Student: This site on a bacterial NIPSNAP domain-containing protein mixes exposed strand backbone, greasy patches and charges of both signs. How can a helical minibinder of 91 residues satisfy all of them?

Target: MITVVRTFDVQHGKLQEAIAWATKMAAYQKETGSPSQPSVVRNINGAIDQLYYVVNWESLAIWEEWIKKGRQDPQLQQLLAERDTVFVAETVNLYETVG

Starting binder: MDERERLVDAIVEVALAGVRRAFRDDPPRAASESARIRRYGELLRRASPETLREVLRVVEREAPEVDSILGYYAMMGELSRYMREIDRARR

Folding the sequences together gives this model.
Amino acid sequence: MITVVRTFDVQHGKLQEAIAWATKMAAYQKETGSPSQPSVVRNINGAIDQLYYVVNWESLAIWEEWIKKGRQDPQLQQLLAERDTVFVAETVNLYETVG
Amino acid sequence: MDERERLVDAIVEVALAGVRRAFRDDPPRAASESARIRRYGELLRRASPETLREVLRVVEREAPEVDSILGYYAMMGELSRYMREIDRARR
């Protein structure tokens, strides 16, 4: 299993807007037939200006097919363009389940 | 052009080359990621030349290896750490 974690650093004062964006992105993913469902979470005891978009994929190949499907969807491209209005930075890490 | 601006321009140009390789088959995504890189350039202008030299070394190391979305994410992970540090220093 591959867990893809997108860590967003939120612009100062923009946490509500960032959550709204992430919720819209999660809804898009669910509505367009993703084989995996996203979780949107935040750190409540440390880096309170970070937001995490977490998706567990059965395999890397399944994640890659999802990314490829999105290449041609203008709705996704518009959502991705909107990220820059609320986030300072984004880091993407891929984790393999080992236990 | 002063040293800071030269360093920022170099960082951005090197990172943009990585974007073009990673997203050669996805022009809309290449455009959105390029806009992100240029926005990072604006934030980088607030960093010291010493920090900019370090960032340049990092992107020069990572970007030539960027040929896929995974390589791009690795490079951007390093760059994003600096963006977070620079932004937090402003707060």

Tutor: It has to replace the water it displaces with suitable partners. Here the binder's helix 2 lies against the target's helix around R83 and its strand around E90, while helix 4 reaches from target W63 to D9. All structures and outcomes here are computed, with each swap's effect inferred from a modelled interface rather than measured.

Student: Does E42→R make this a better binder?

Tutor: No, it is predicted to be a worse one. Position 42, in the binder's helix 2, makes no steady target contact with either side chain, so contacts don't explain the loss. The starting design remains the parent sequence, the best so far.

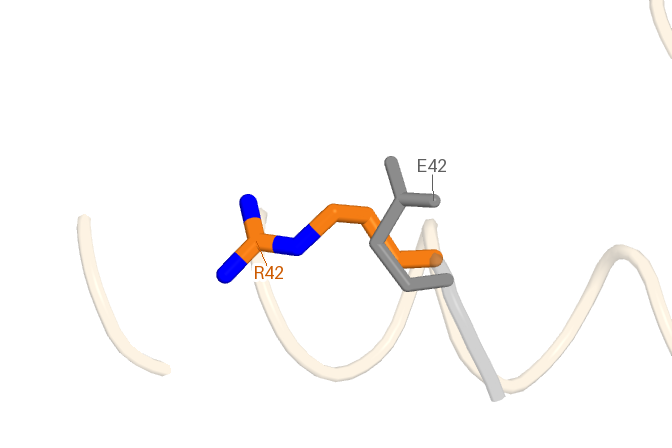
E42→R, with no target residue near enough to draw; close-ups show the old side chain in gray, the new in orange and target residues in blue. Each close-up shows one of several predicted models, with close polar atoms joined by dashes; the text goes by what most predictions agree on, which may be fewer bonds.

Student: Should S80→A be avoided?

Tutor: No, it boosts predicted binding and enters the parent sequence. In helix 4, serine hydrogen-bonds to the backbone of target E90, whereas alanine only grazes A89, E90 and T91. A hydrogen bond must repay the cost of shedding water, and perhaps this one doesn't. Alanine also favors a helix.

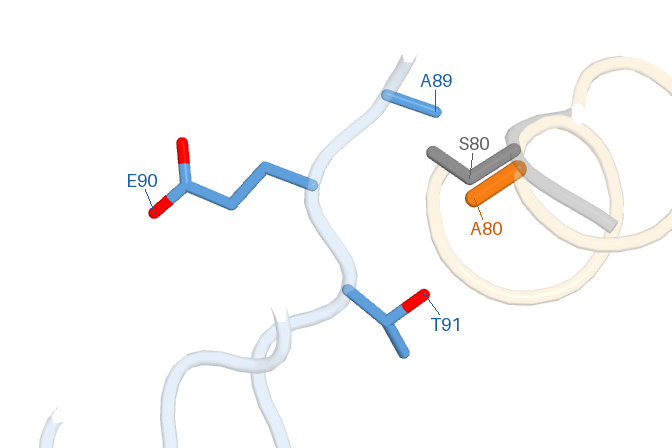
S80→A beside target A89, E90 and T91.

Student: What is the expected affinity change for G77→N?

Tutor: An increase, so it is carried forward. Glycine in helix 4 hardly reaches target T91. Asparagine rests against T91 and hydrogen-bonds to N93 and the backbone of V92. Its amide both donates and accepts hydrogen bonds, which probably suits this exposed strand.

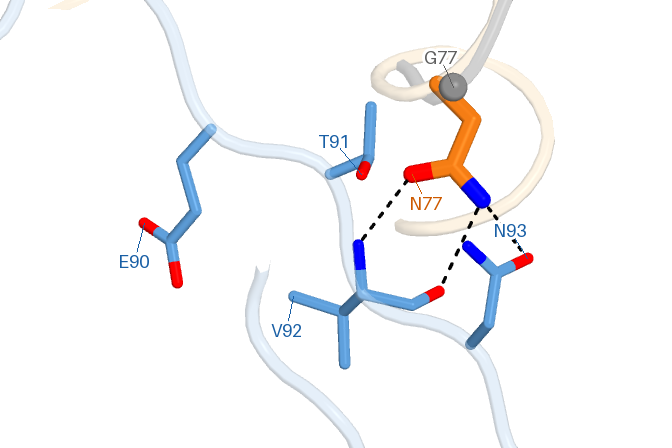
G77→N beside target E90, T91, V92 and N93.

Student: Does S34→R impair binding?

Tutor: Yes, predicted binding is impaired, and serine stays. Neither residue at this helix 2 position steadily touches the target. Elsewhere, binder S32 gains a hydrogen bond to target R83, but binder Y73 and R91 lose theirs to target R6 and the V10 backbone. The effect seems indirect.

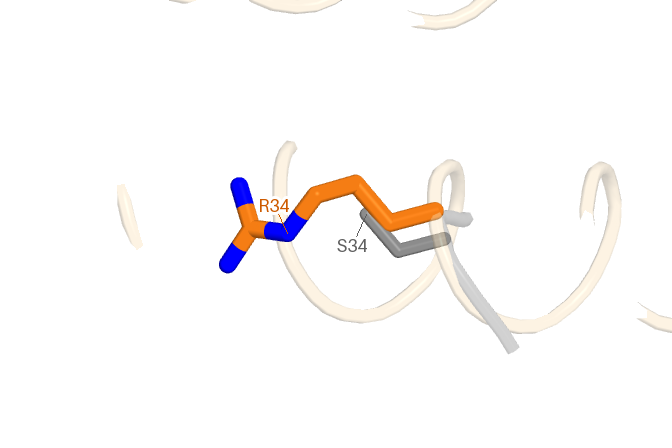
S34→R, with no target residue near enough to draw.

Student: Does S32→I/P64→A make a better binder?

Tutor: Yes, the prediction improves, and both join the parent sequence. In helix 2, serine touches target L80, while isoleucine covers both L80 and Q77, plausibly burying more nonpolar surface. Position 64, in helix 3, has no steady contact either way, though replacing proline could affect the fold. The credit belongs to the pair.

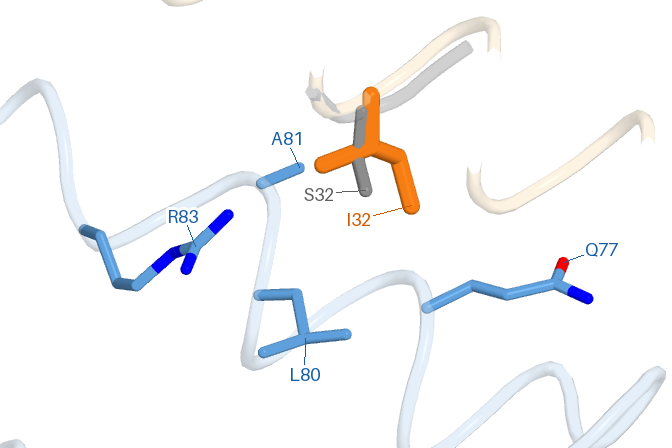
S32→I beside target Q77, L80, A81 and R83.

Student: Should N77→D be avoided?

Tutor: Yes, predicted binding drops sharply, and the model cannot place the binder reliably. Aspartate has nearly asparagine's shape, but is charged and cannot donate a hydrogen bond. Burying it against target V92 and N93 is probably costly. Asparagine stays.

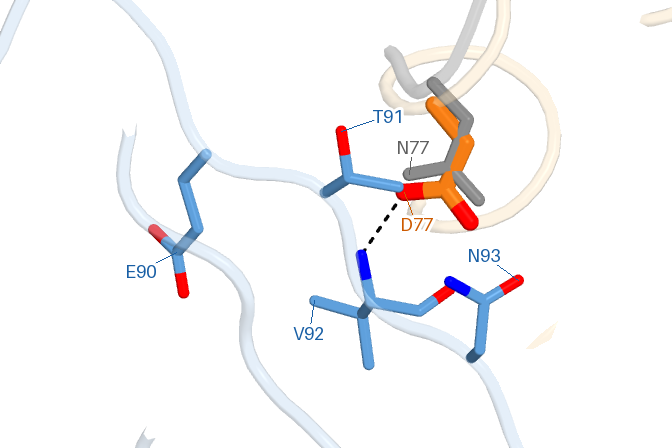
N77→D beside target E90, T91, V92 and N93.

Student: What affinity change is expected for I32→Y?

Tutor: A large decrease, so isoleucine stays. Tyrosine hydrogen-bonds to target R83 but gives up the packing on Q77 and L80. Binder P28 and R29 also lose contact with Q77 and L80, respectively, suggesting that the ring is too bulky to let these helices sit together.

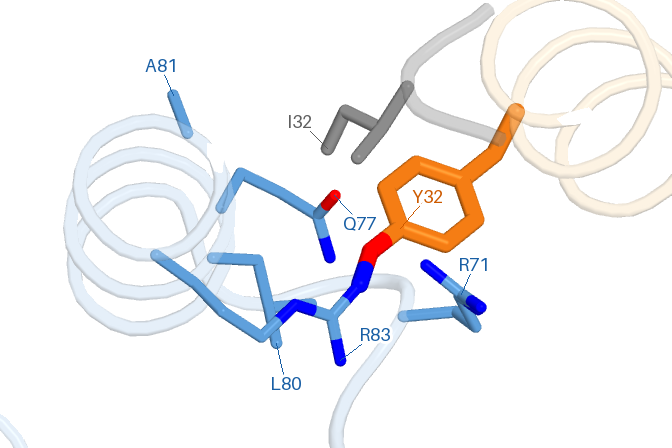
I32→Y beside target R71, Q77, L80, A81 and R83.

Student: Does P28→L/R84→K impair binding?

Tutor: Yes, the pair weakens predicted binding and is dropped. Leucine in helix 2 keeps proline's contact with target Q77 and adds Q72. Lysine in helix 4 keeps arginine's salt bridge to target D9. Binder R91 loses its hydrogen bond to the V10 backbone, but the contacts single out neither swap.

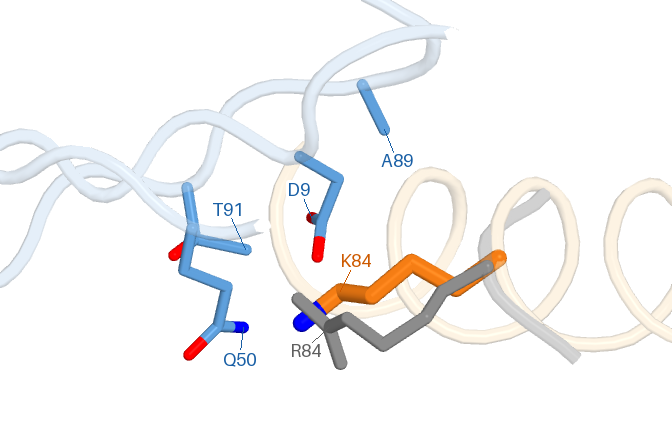
R84→K beside target D9, Q50, A89 and T91.

Student: Does D26→V/M76→I make a better binder?

Tutor: No, a worse one by prediction, and neither is kept. Loop residue 26 lies against target R71 either way, although valine has no charge to complement it. In helix 4, methionine brushes target E90, and isoleucine loses that touch. Binder P28 and R36 also lose packing on Q77 and E90. Either swap could be responsible.

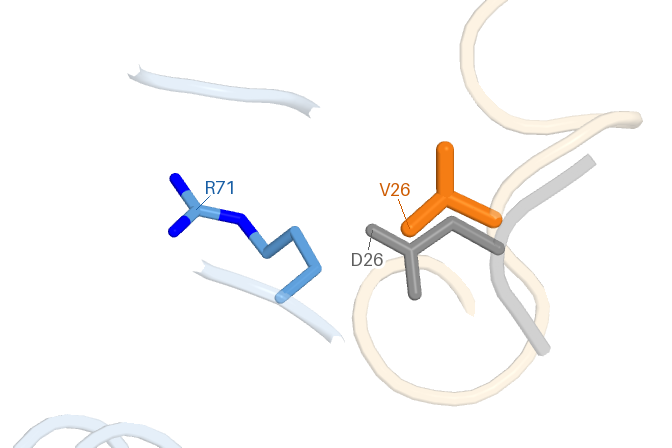
D26→V beside target R71.

Student: Should R36→Q/R39→N be avoided?

Tutor: Yes, computed binding falls steeply, so both arginines stay in helix 2. Binder R36 forms salt bridges with target D84 and E90, despite the like charge of R83 nearby, while glutamine only skims them. Position 39 touches D84 with either side chain. The lost bridges are a likely cause, though the swaps aren't separated.

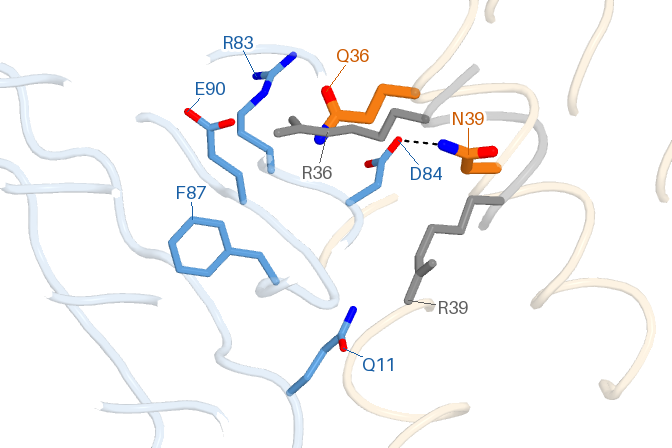
R36→Q/R39→N beside target Q11, R83, D84, F87 and E90.

Student: What is the expected affinity change for L70→V?

Tutor: A decrease, and leucine stays. From helix 4 it reaches both target W63 and L94, whereas valine reaches only L94. Binder I69 picks up a contact with target I67, but that apparently doesn't compensate for the shorter reach into this hydrophobic patch.

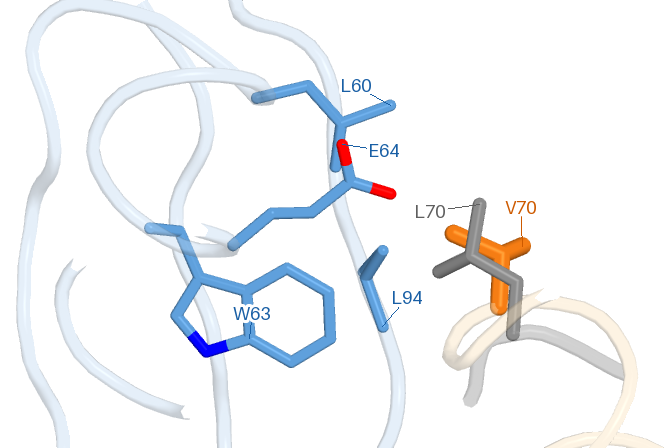
L70→V beside target L60, W63, E64 and L94.

Student: Does N77→R impair binding?

Tutor: Yes, severely in the prediction, which leaves no trustworthy bound arrangement. Asparagine remains, with its contacts to target T91, V92 and N93. Since glycine is tolerated and both aspartate and arginine fare badly, this spot seems to need something compact and uncharged.

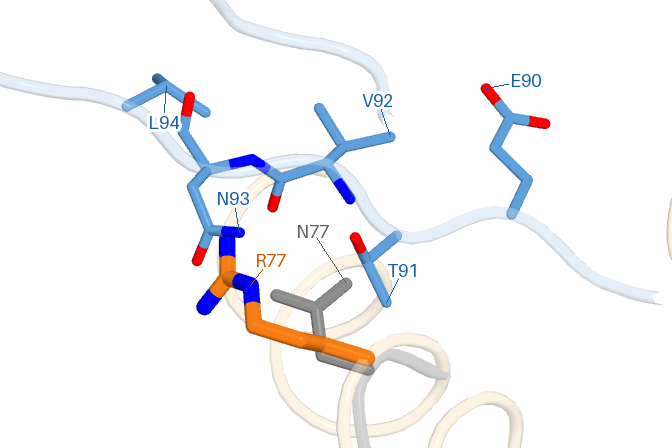
N77→R, laid onto the parent sequence's pose, beside target E90, T91, V92, N93 and L94.

Student: Does Y40→W/A80→L make a better binder?

Tutor: No, a far worse one is predicted, with the binder's placement uncertain, so both are discarded. In the parent sequence, Y40 of helix 2 rests on target A89 and hydrogen-bonds to the E90 backbone, with binder A80 close to the same strand. Tryptophan lacks that hydroxyl, and both swaps add bulk. Crowding is plausible, from either or both.

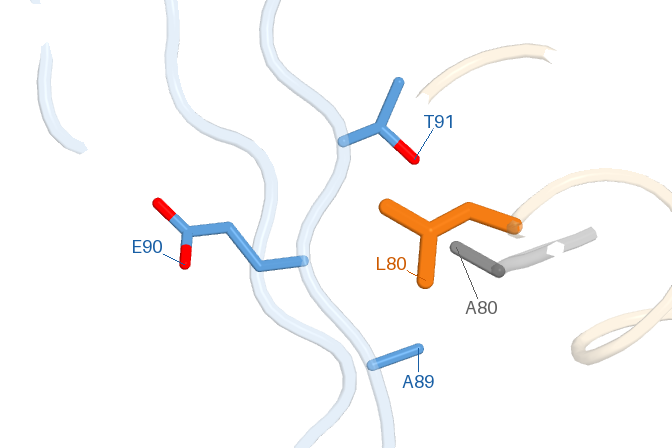
A80→L beside target A89, E90 and T91.

Student: Should I32→G/R91→Q be avoided?

Tutor: Yes, modelled binding drops, and the parent sequence stands. Glycine loses isoleucine's hold on target Q77 and L80. At the binder's tail, glutamine gives up arginine's salt bridge to target D49 and hydrogen bond to the V10 backbone, merely brushing H12. This variant alone cannot say which loss matters.

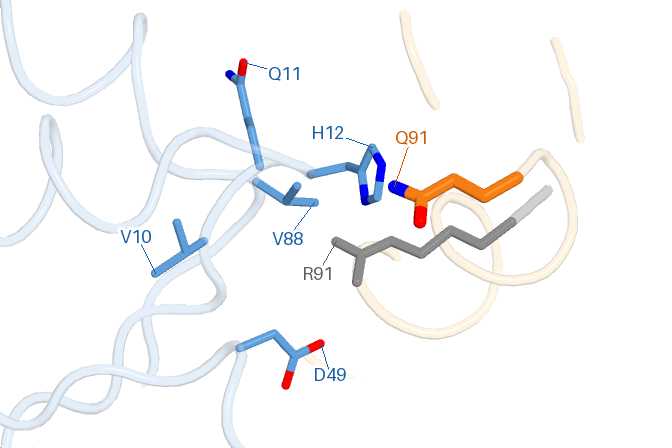
R91→Q, from the I32→G/R91→Q variant, beside target V10, Q11, H12, D49 and V88.

Student: What affinity change is expected for R91→Q alone?

Tutor: None to speak of, and the parent sequence keeps arginine. The same bonds to target D49 and V10 disappear, so they seem to contribute little, perhaps because the chain end is mobile and wet. That points to I32→G as the cause of the previous drop.

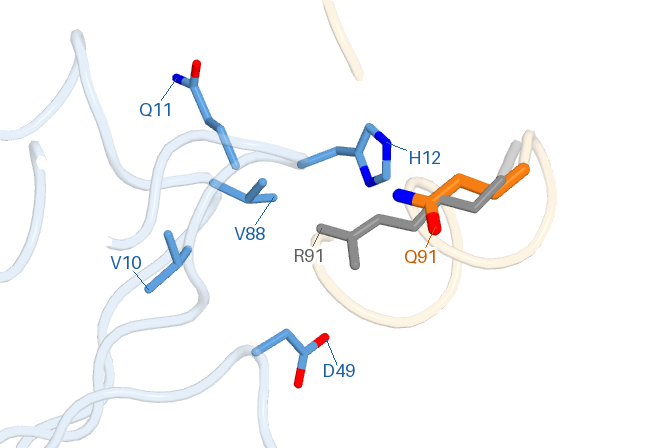
R91→Q beside target V10, Q11, H12, D49 and V88.

Student: Does R84→N impair binding?

Tutor: Yes, it is predicted to, so arginine stays. Asparagine still touches target D9, but a neutral hydrogen bond replaces the salt bridge, and binder R88 loses its bridge to target D49. This acidic region probably prefers a long, positive side chain, though the lysine variant leaves open whether charge is enough.

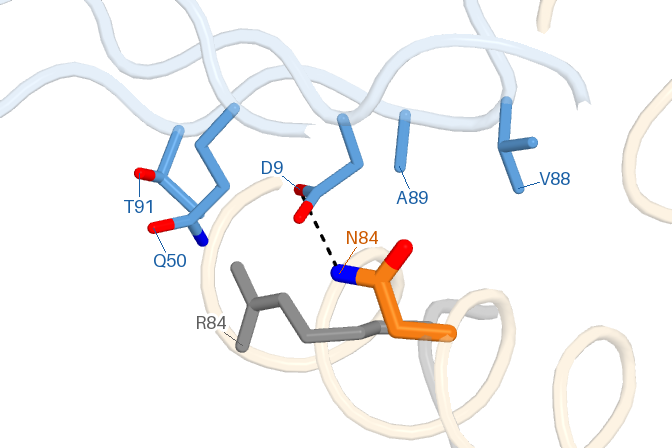
R84→N beside target D9, Q50, V88, A89 and T91.

Student: Does R36→G/L70→R make a better binder?

Tutor: No, a much worse one in the model, and neither is kept. Glycine loses the salt bridges to target D84 and E90 and may loosen helix 2. Arginine at 70 touches target L60 and L94 but leaves W63, bringing charge into a greasy patch. Both changes could contribute.

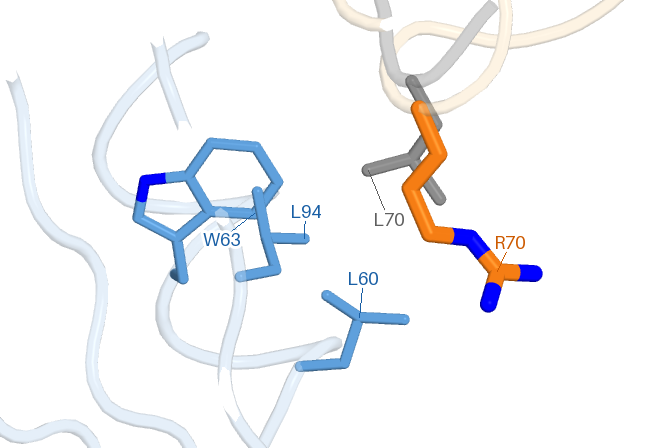
L70→R beside target L60, W63 and L94.

Student: Which design comes out best?

Tutor: The one carrying S32→I/P64→A/G77→N/S80→A. It is predicted to bind far better than the start, with a confidently modelled interface.

Final binder: MDERERLVDAIVEVALAGVRRAFRDDPPRAAIESARIRRYGELLRRASPETLREVLRVVEREAAEVDSILGYYAMMNELARYMREIDRARR

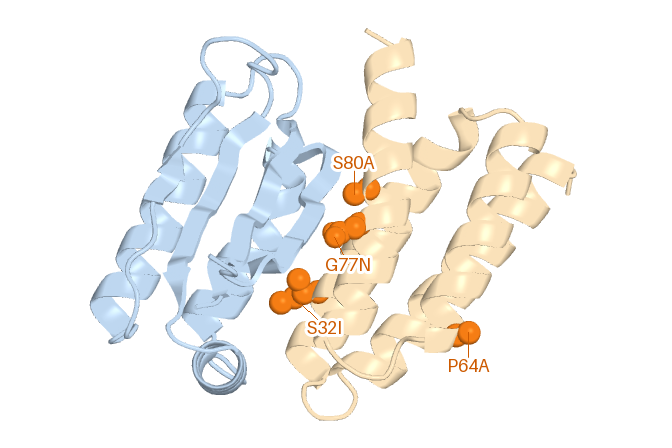
The final complex, with the target pale blue, the binder pale orange and side chains that differ from the start as orange spheres.

Student: So what does this target want from a binder?

Tutor: Along the target strand from A89 to N93, the predictions favor a neutral amide at binder position 77 and a small alanine at 80. They favor medium-sized aliphatic side chains on the greasy patches: isoleucine at 32 against target Q77 and L80, and leucine at 70 against W63 and L94. They also favor arginine at 84 for target D9, and probably at 36 for D84 and E90, although 36 changes only in paired swaps. Binder Y40 and Y73 contribute packing and hydrogen bonds whose individual worth is untested, while R91 appears dispensable.

The predictions argue against charge at 77, tyrosine or glycine at 32, a shorter side chain at 70, and enlarging 40 and 80 together. They also disfavor arginine at 34 or 42, even though neither position steadily touches the target.